# Interface chemistry of a helical minibinder on a TPP-binding domain

The target is the N-terminal thiamine pyrophosphate (TPP)-binding domain of an actinobacterial enzyme. The site combines two chemical problems. Most of it is a nonpolar surface of alanine, glycine and leucine, where small side chains leave shallow relief and a binder must match the shape closely. Along its edge lie charged residues of both signs, which must be paired or kept clear of like charge. Every structure and every binding outcome here is computed; none has been measured in an experiment.

Target sequence: MTGPAARPGPQPDLADALAEIGFRRAYGVPDSVLAPFLHRLETRMPVHHLPREDLAVAAAAGAHLGGEDAIVFMKNAGLGNSLDAFLSLARASGIPVSTVMGMSGTAGDTLPHHTAVGERATALLDASGLGHRSITSDTTPRGLAQWLHRTRTSAESAVILVPPP

Starting binder sequence: MRLRDYADKLKKLNAEEPSEELEQYIRAVEKVADFVADSDDPELEAELEALIERIRAAFERARRR

Computed backbone of the complex, before any changes:
């Protein structure tokens, strides 16, 4: 008789799933691709906006040393500036740092540099040994959050990739 | 307290009763402290110190039981 209630999209659902699985705070540099995720995440936990991506990774590592799970957020261009923190701090110390990354591109732009930015980030994640999975039609937000839980249990940093709308 | 000052306090505790586990933990805290030192963000440093102190205090309680 009544239609189904409107469902949040995959990004708000991911924020809810991360809170449900035990993430209690977030650190990062805001990104417009991640706006739906961040708007919902702010209703679930403290979200700390920081001036650099390496600082966000370090803060999440510090929270882990304090016994709390924190999620990092950044855009794909922030990966290069945060690699020292992922490798020399987190991996070297056995600390899993879980990240949600906006895969930026220009709206309406299908040119090679948009593709090259996406390919560069994925190539850099692979070369750095950082596991990653994308939000796609074949993934669920709950399944992605459960995957992050598994990587944390194995002391591995891992990245969820969020495509532009 | 700056997070680096807190790390130095933990080093003194380790020297009194050395532990490989505590030494590894302190090295991780020192690395976090080095990254956050240039942020000039005392609220972030205070938050991390409070979280880390909670773990230290729980560790001390467990050792005395």

In the starting model, binder helices 2 and 3 lie against the target. Helix 2 presents Y25, A28, K31, V32, F35 and S39; helix 3 presents L44, E47, L48, L51, I52, R54 and I55. This design is the first template.

## Helix 3 beside the contact surface

For E43Q + E49L, binding to the target is predicted to be higher. Both binder residues are on helix 3, and neither has a steady target contact before or after the swaps. The contacts therefore don't explain the gain, though removing two negative charges may suit the binder itself. Both swaps enter the template.

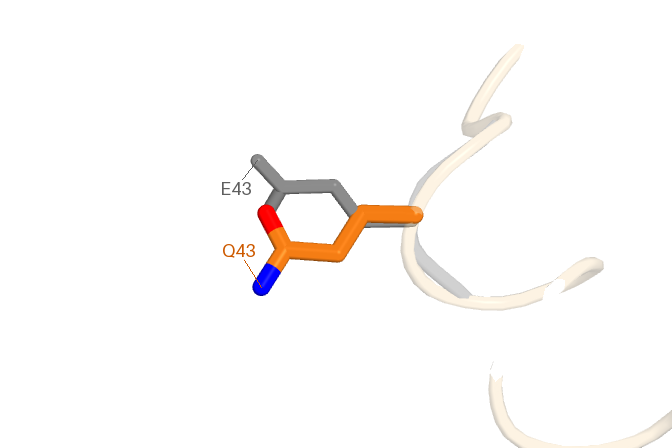
Close-up of E43Q, old side chain gray and new one orange, with no target residue (blue in these views) close enough to be drawn. Each close-up shows one of several predicted models, with close polar atoms joined by dashes; the text goes by what most predictions agree on, which may be fewer bonds.

## A28 and the nonpolar face of helix 3

Note: A28L + L44I is expected to weaken the complex with the target greatly. In the template, A28 on helix 2 packs against target L65, while L44 on helix 3 touches Y27, L50, L55 and A59. The model finds no reliable placement for the pair, so its new contacts can't be read. A bulkier residue at 28 may crowd the surface, but the swaps aren't separated. The template stays.

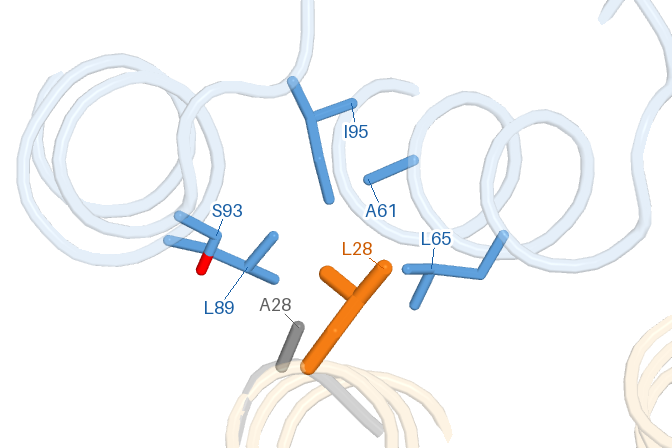
Close-up of A28L, laid onto the earlier design's pose, near target residues A61, L65, L89, S93 and I95.

A28T + L44E weakens binding by a large margin, according to the prediction. The same two binder positions change, and again the complex has no dependable pose. L44E would put a negative charge among target residues Y27, L50, L55 and A59, a mostly nonpolar setting that probably suits it poorly. The share due to A28T is unknown, and the template is kept.

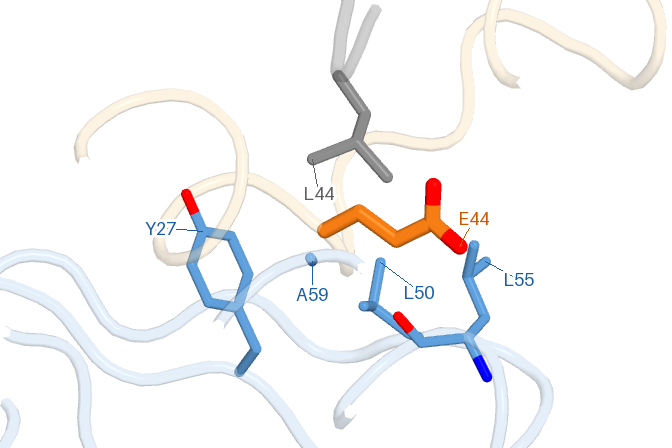
Close-up of L44E, laid onto the earlier design's pose, near target residues Y27, L50, L55 and A59.

The next candidate is L48A + L51Q. Predicted call: greatly reduced binding. Both leucines are on helix 3. L48 covers target A59, G62 and A63, and L51 reaches A63, G66 and E68. The modelled complex no longer holds a trustworthy arrangement. Together the swaps remove nonpolar bulk, a likely cost on this surface, though either could dominate. The template is unchanged.

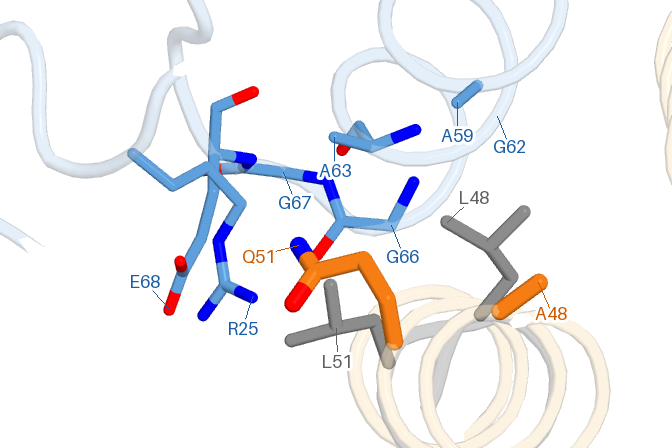
Close-up of L48A and L51Q, laid onto the earlier design's pose, near target residues including R25, A59, G62, A63, G66 and E68.

For L44M + E47I, binding to the target is predicted to be far lower. One helical turn links these positions: L44 fills the nonpolar patch around target L55, and E47 forms a salt bridge with R25 and a hydrogen bond to Y27. No confident contacts can be assigned to the new side chains. Isoleucine can't replace E47's charge or its hydrogen bond, a plausible reason for the loss. The template carries on.

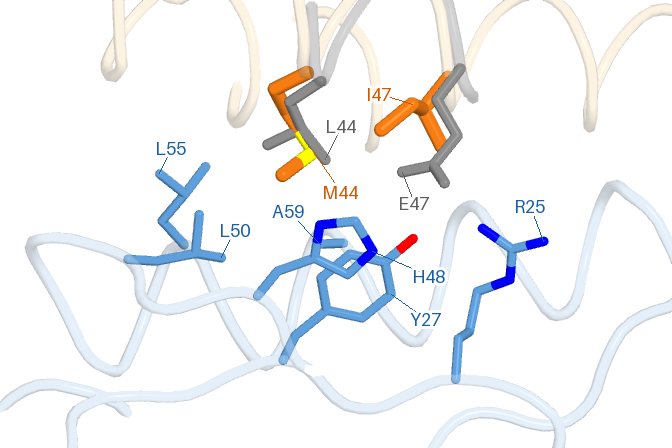
Close-up of L44M and E47I, laid onto the earlier design's pose, near target residues R25, Y27, H48, L50, L55 and A59.

## The contact line of helix 2

Note: V32L + I55L is expected to weaken the complex with the target severely. V32, on helix 2, packs against target A61, G62 and L89; I55, on helix 3, lies against G66 and G67. The prediction gives no firm pose to compare. Leucine is larger than valine and may fit poorly beside A61 and G62, but this candidate can't assign the loss to one position. Neither swap is kept.

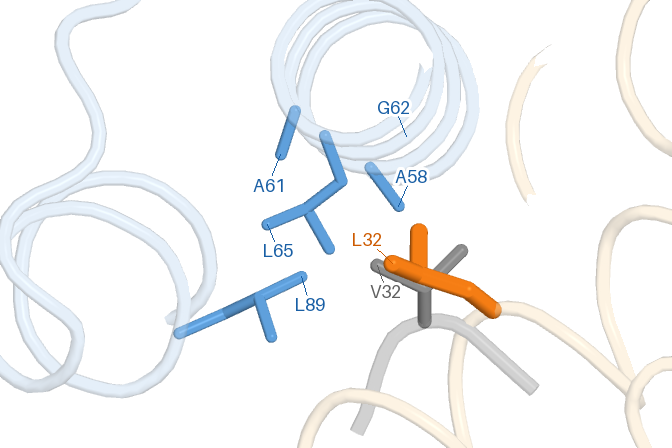
Close-up of V32L near target residues A58, A61, G62, L65 and L89.

A28T + K31D weakens binding strongly in the prediction. Both residues are on helix 2. The K31 side chain hydrogen-bonds to the backbone of target S88 and packs against L89, while A28 rests on L65. The binding arrangement is lost from the model's confident range. K31D reverses the charge and shortens the side chain, which probably forfeits the S88 contact. A28T may contribute too, and the template remains.

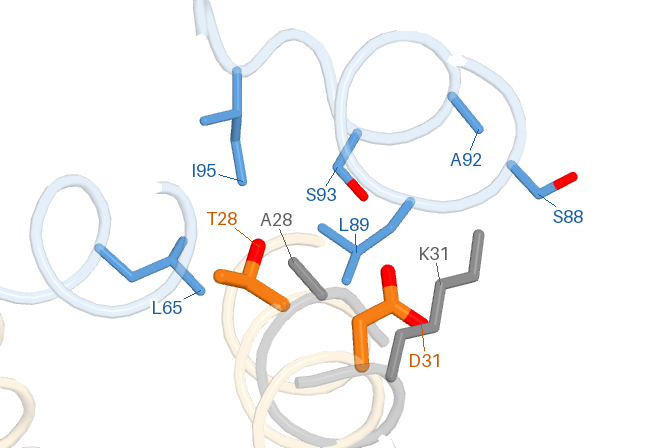
Close-up of A28T and K31D, laid onto the earlier design's pose, near target residues L65, S88, L89, A92, S93 and I95.

The next candidate is A28M + S39D. Predicted call: much weaker binding. Here the new contacts can be read. M28 touches target L65, S93 and I95, where A28 touched only L65. D39 keeps the packing of S39 on L55 and adds a salt bridge with R52, and binder V36 also gains contact with L55. The list of contacts grows while predicted binding falls, so it doesn't explain the result. The template stands.

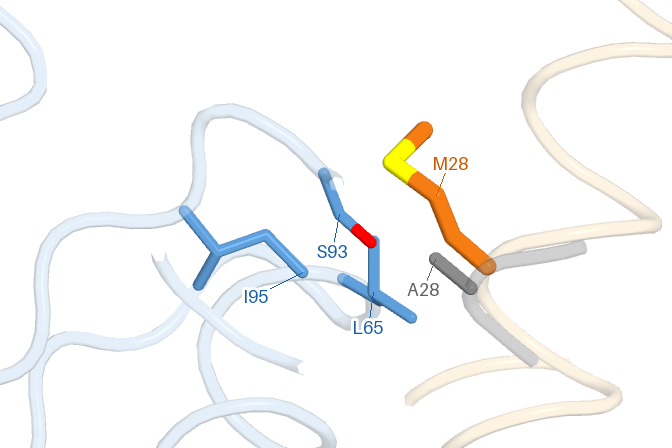
Close-up of A28M near target residues L65, S93 and I95.

For V29H + D38S, binding to the target is predicted to be far lower. Both helix 2 residues are marginal in the template: V29 only grazes target L65, and D38 comes just within reach of R52. The variant yields no pose worth interpreting. Such slight contacts don't readily account for so large a drop, and the two swaps remain entangled. The template is retained.

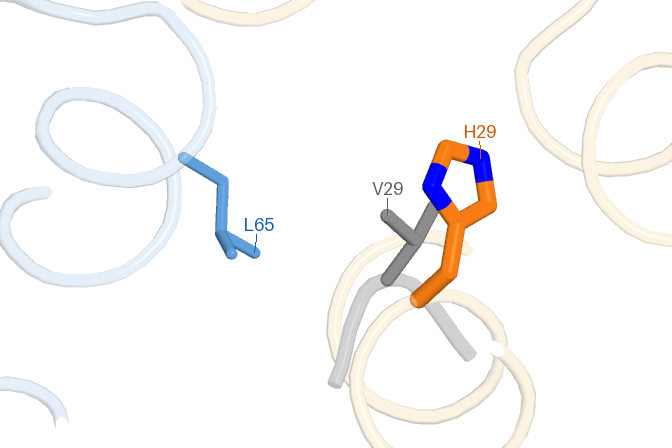
Close-up of V29H, laid onto the earlier design's pose, near target residue L65.

## The aromatic contact at F35

Note: F35V + L44Y is expected to weaken the complex with the target substantially. F35 on helix 2 packs against target D54, A58, A85 and L89; L44 on helix 3 covers Y27, L50, L55 and A59. With both changed, the modelled interface becomes too uncertain to describe. Valine is much smaller than phenylalanine and probably fills less of this site, though L44Y may matter as much. The template doesn't move.

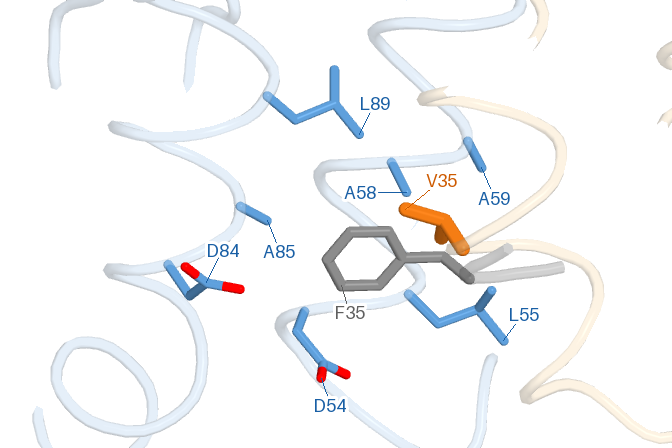
Close-up of F35V, laid onto the earlier design's pose, near target residues D54, L55, A58, A59, D84, A85 and L89.

A7I + F35Y has essentially no effect on binding in the prediction. A7, on helix 1, has no steady target contact, and neither does I7. Y35 keeps the packing of F35 and adds side-chain hydrogen bonds to target D84 and to the backbone of A85. Elsewhere, binder L51 loses its contact with G66, which may offset part of that gain. With no predicted advantage, the swaps aren't carried forward.

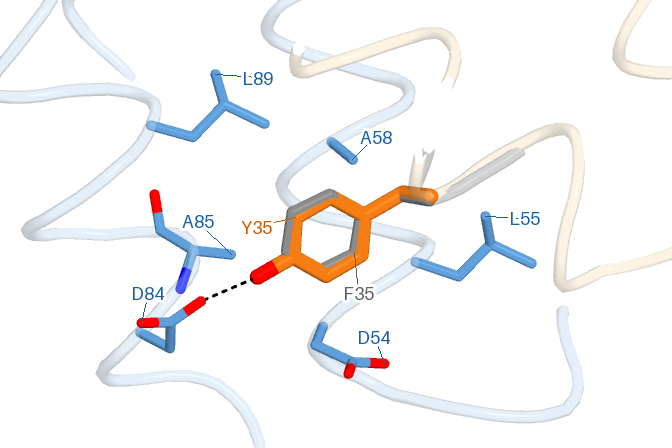
Close-up of F35Y near target residues D54, L55, A58, D84, A85 and L89.

## Between R25 and E68

The next candidate is Q24R + L51D. Predicted call: enhanced binding. Position 24, on helix 2, has no steady target contact before or after. On helix 3, L51 gives up its packing against target A63 and E68, and D51 keeps G66 while forming a salt bridge with R25. Binder E47 also packs on R25. D51 lies near the like-charged E68, but attraction to R25 probably outweighs that cost. Q24R may still contribute. Both swaps join the template.

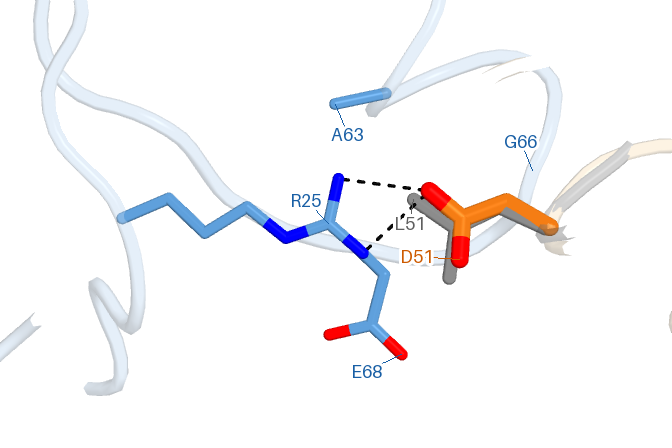
Close-up of L51D near target residues R25, A63, G66 and E68.

For V32I + L48F, binding to the target is predicted to be far lower. V32 of helix 2 and L48 of helix 3 both touch target G62, with A61 and L89 beside the first and A59 and A63 beside the second. The swapped side chains have no reliably modelled positions. Both are larger than the originals, so crowding against these small target residues is a reasonable suspicion. The template is unaltered.

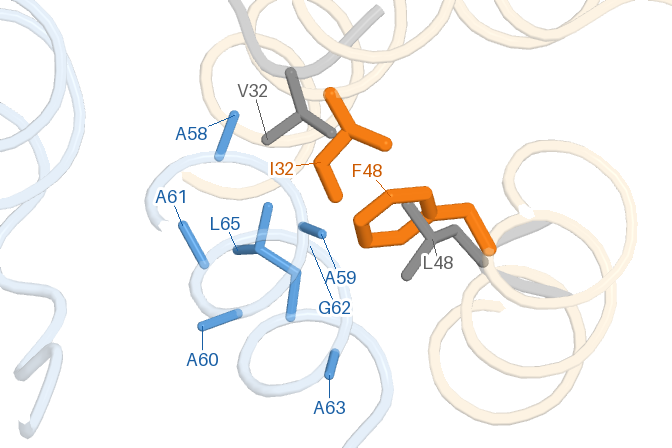
Close-up of V32I and L48F, laid onto the earlier design's pose, near target residues A58, A59, A60, A61, G62, A63 and L65.

## F35 and its neighbors

Note: F35I + I55L is expected to leave the complex with the target about unchanged. I35 contacts target L55 and A58, losing D54, A85 and L89, while L55 of the binder still packs on G66. Binder D51 gains packing on E68, R54 comes near the like-charged R25, and L44 loses L50. Isoleucine seems to retain enough nonpolar bulk at position 35. The swaps offer no predicted gain and aren't adopted.

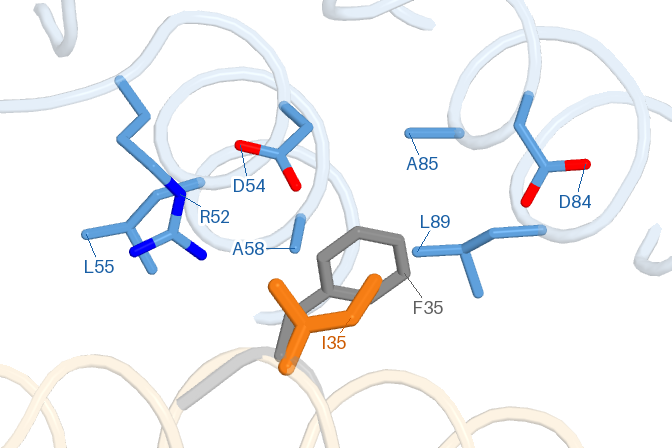
Close-up of F35I near target residues R52, D54, L55, A58, D84, A85 and L89.

F35V + E47Q weakens binding markedly in the prediction. F35 has the packing described above, and E47 pairs with target R25 and hydrogen-bonds to Y27. No secure pose survives for the double variant. Glutamine is neutral, so the charge attraction to R25 would be lost, while valine is smaller than phenylalanine; the two effects can't be divided. The template persists.

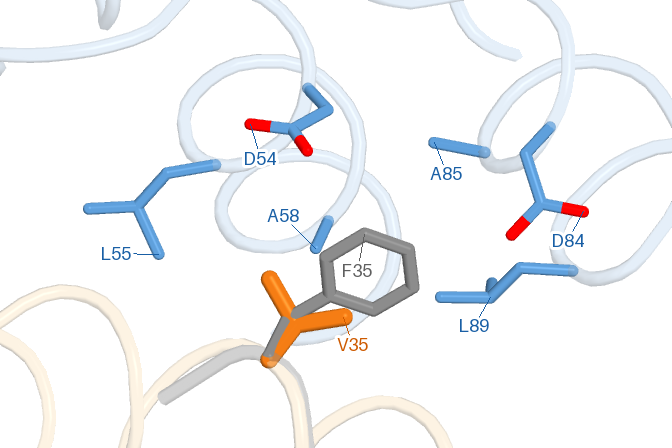
Close-up of F35V, laid onto the earlier design's pose, near target residues D54, L55, A58, D84, A85 and L89.

## The center of helix 3 and the L55 side

The next candidate is R24Q + L48V. Predicted call: sharply reduced binding. R24 has no steady target contact, whereas L48 packs against target A59, G62 and A63. The new complex can't be placed with confidence. Since earlier templates carried Q24, suspicion falls mainly on L48V, whose smaller side chain may cover the surface less well. The template keeps R24 and L48.

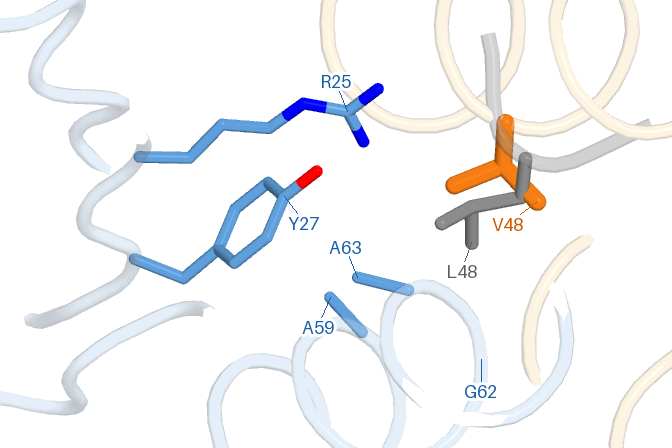
Close-up of L48V, laid onto the earlier design's pose, near target residues R25, Y27, A59, G62 and A63.

For V36I + L44F, binding to the target is predicted to be far lower. V36 on helix 2 makes only a glancing contact with target L55, while L44 packs firmly on that residue and on Y27, L50 and A59. The resulting interface is unresolved. Phenylalanine's larger ring may not fit the space used by L44, but V36I isn't excluded as a cause. The template holds.

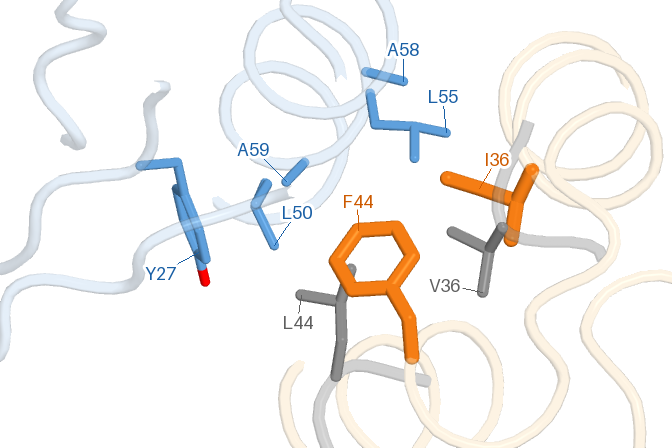
Close-up of V36I and L44F near target residues Y27, L50, L55, A58 and A59.

Note: A28F + V32H is expected to weaken the complex with the target heavily. These helix 2 residues sit one turn apart, A28 on target L65 and V32 on A61, G62 and L89. The model offers no settled contacts for either replacement. A large ring at 28 and a polar one at 32 both look ill-suited to a close nonpolar fit, with their separate costs unknown. The template is kept.

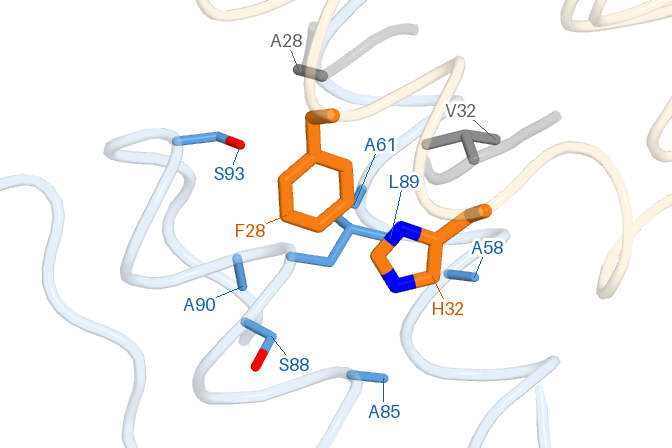
Close-up of A28F and V32H, laid onto the earlier design's pose, near target residues A58, A61, A85, S88, L89, A90 and S93.

V36Y + L44Y weakens binding by a wide margin in the prediction. V36 barely meets target L55, and L44 packs on Y27, L50, L55 and A59. The pair leaves no well-defined complex to examine. Two bulky, partly polar side chains near L55 may disturb the packing, though neither is tested alone. The template therefore stays as it was.

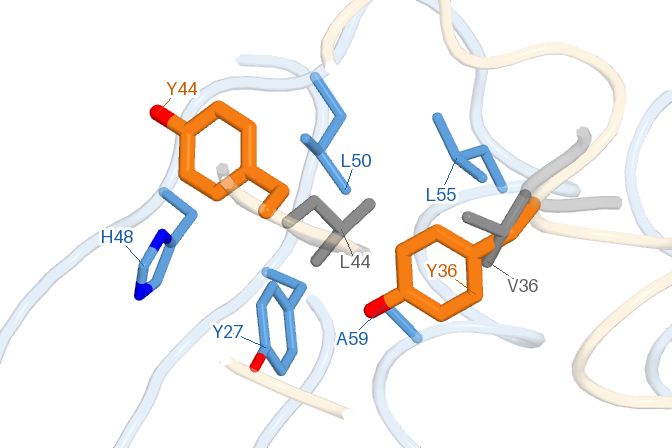
Close-up of V36Y and L44Y, laid onto the earlier design's pose, near target residues Y27, H48, L50, L55 and A59.

The overall best design carries Q24R, E43Q, E49L and L51D, and is predicted to bind better than the start.

Final binder sequence: MRLRDYADKLKKLNAEEPSEELERYIRAVEKVADFVADSDDPQLEAELLADIERIRAAFERARRR

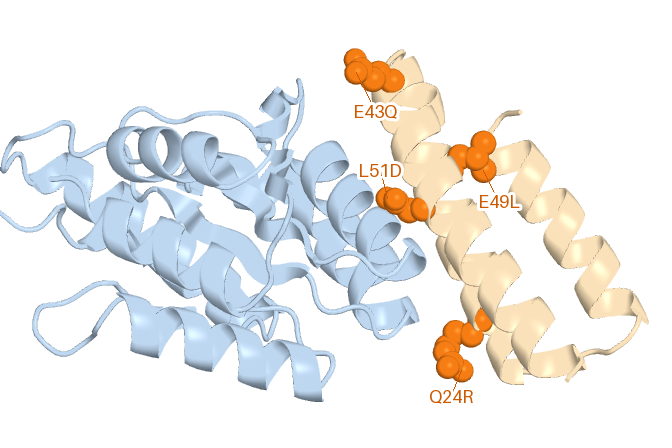
The whole final complex, target pale blue and binder pale orange, with the side chains that differ from the start as orange spheres.

## What this target wants from a binder

The predictions favor a close nonpolar fit from helices 2 and 3. Small A28 suits target L65; the threonine, leucine, methionine and phenylalanine variants all fare much worse, though always with a second swap. V32 and L48 serve the surface around G62, and no replacement at either position succeeds, whether larger, smaller or polar. L44 is the favored fit for the patch around target L55, again with the caveat of paired changes.

Position 35 is more forgiving. Phenylalanine, tyrosine and isoleucine are all compatible with steady predicted binding, while valine appears only in candidates that lose heavily. Leucine at 55 is tolerated alongside F35I, but not alongside V32L.

At the charged edge, the predictions favor acids facing target R25: E47 and, most likely, D51. K31 is worth keeping for S88 and L89. What to avoid is extra bulk at 28, lost or misshapen packing at 32, 44 and 48, and loss of negative charge at 47. Swaps away from the contact surface can accompany gains too, for reasons the contacts don't reveal.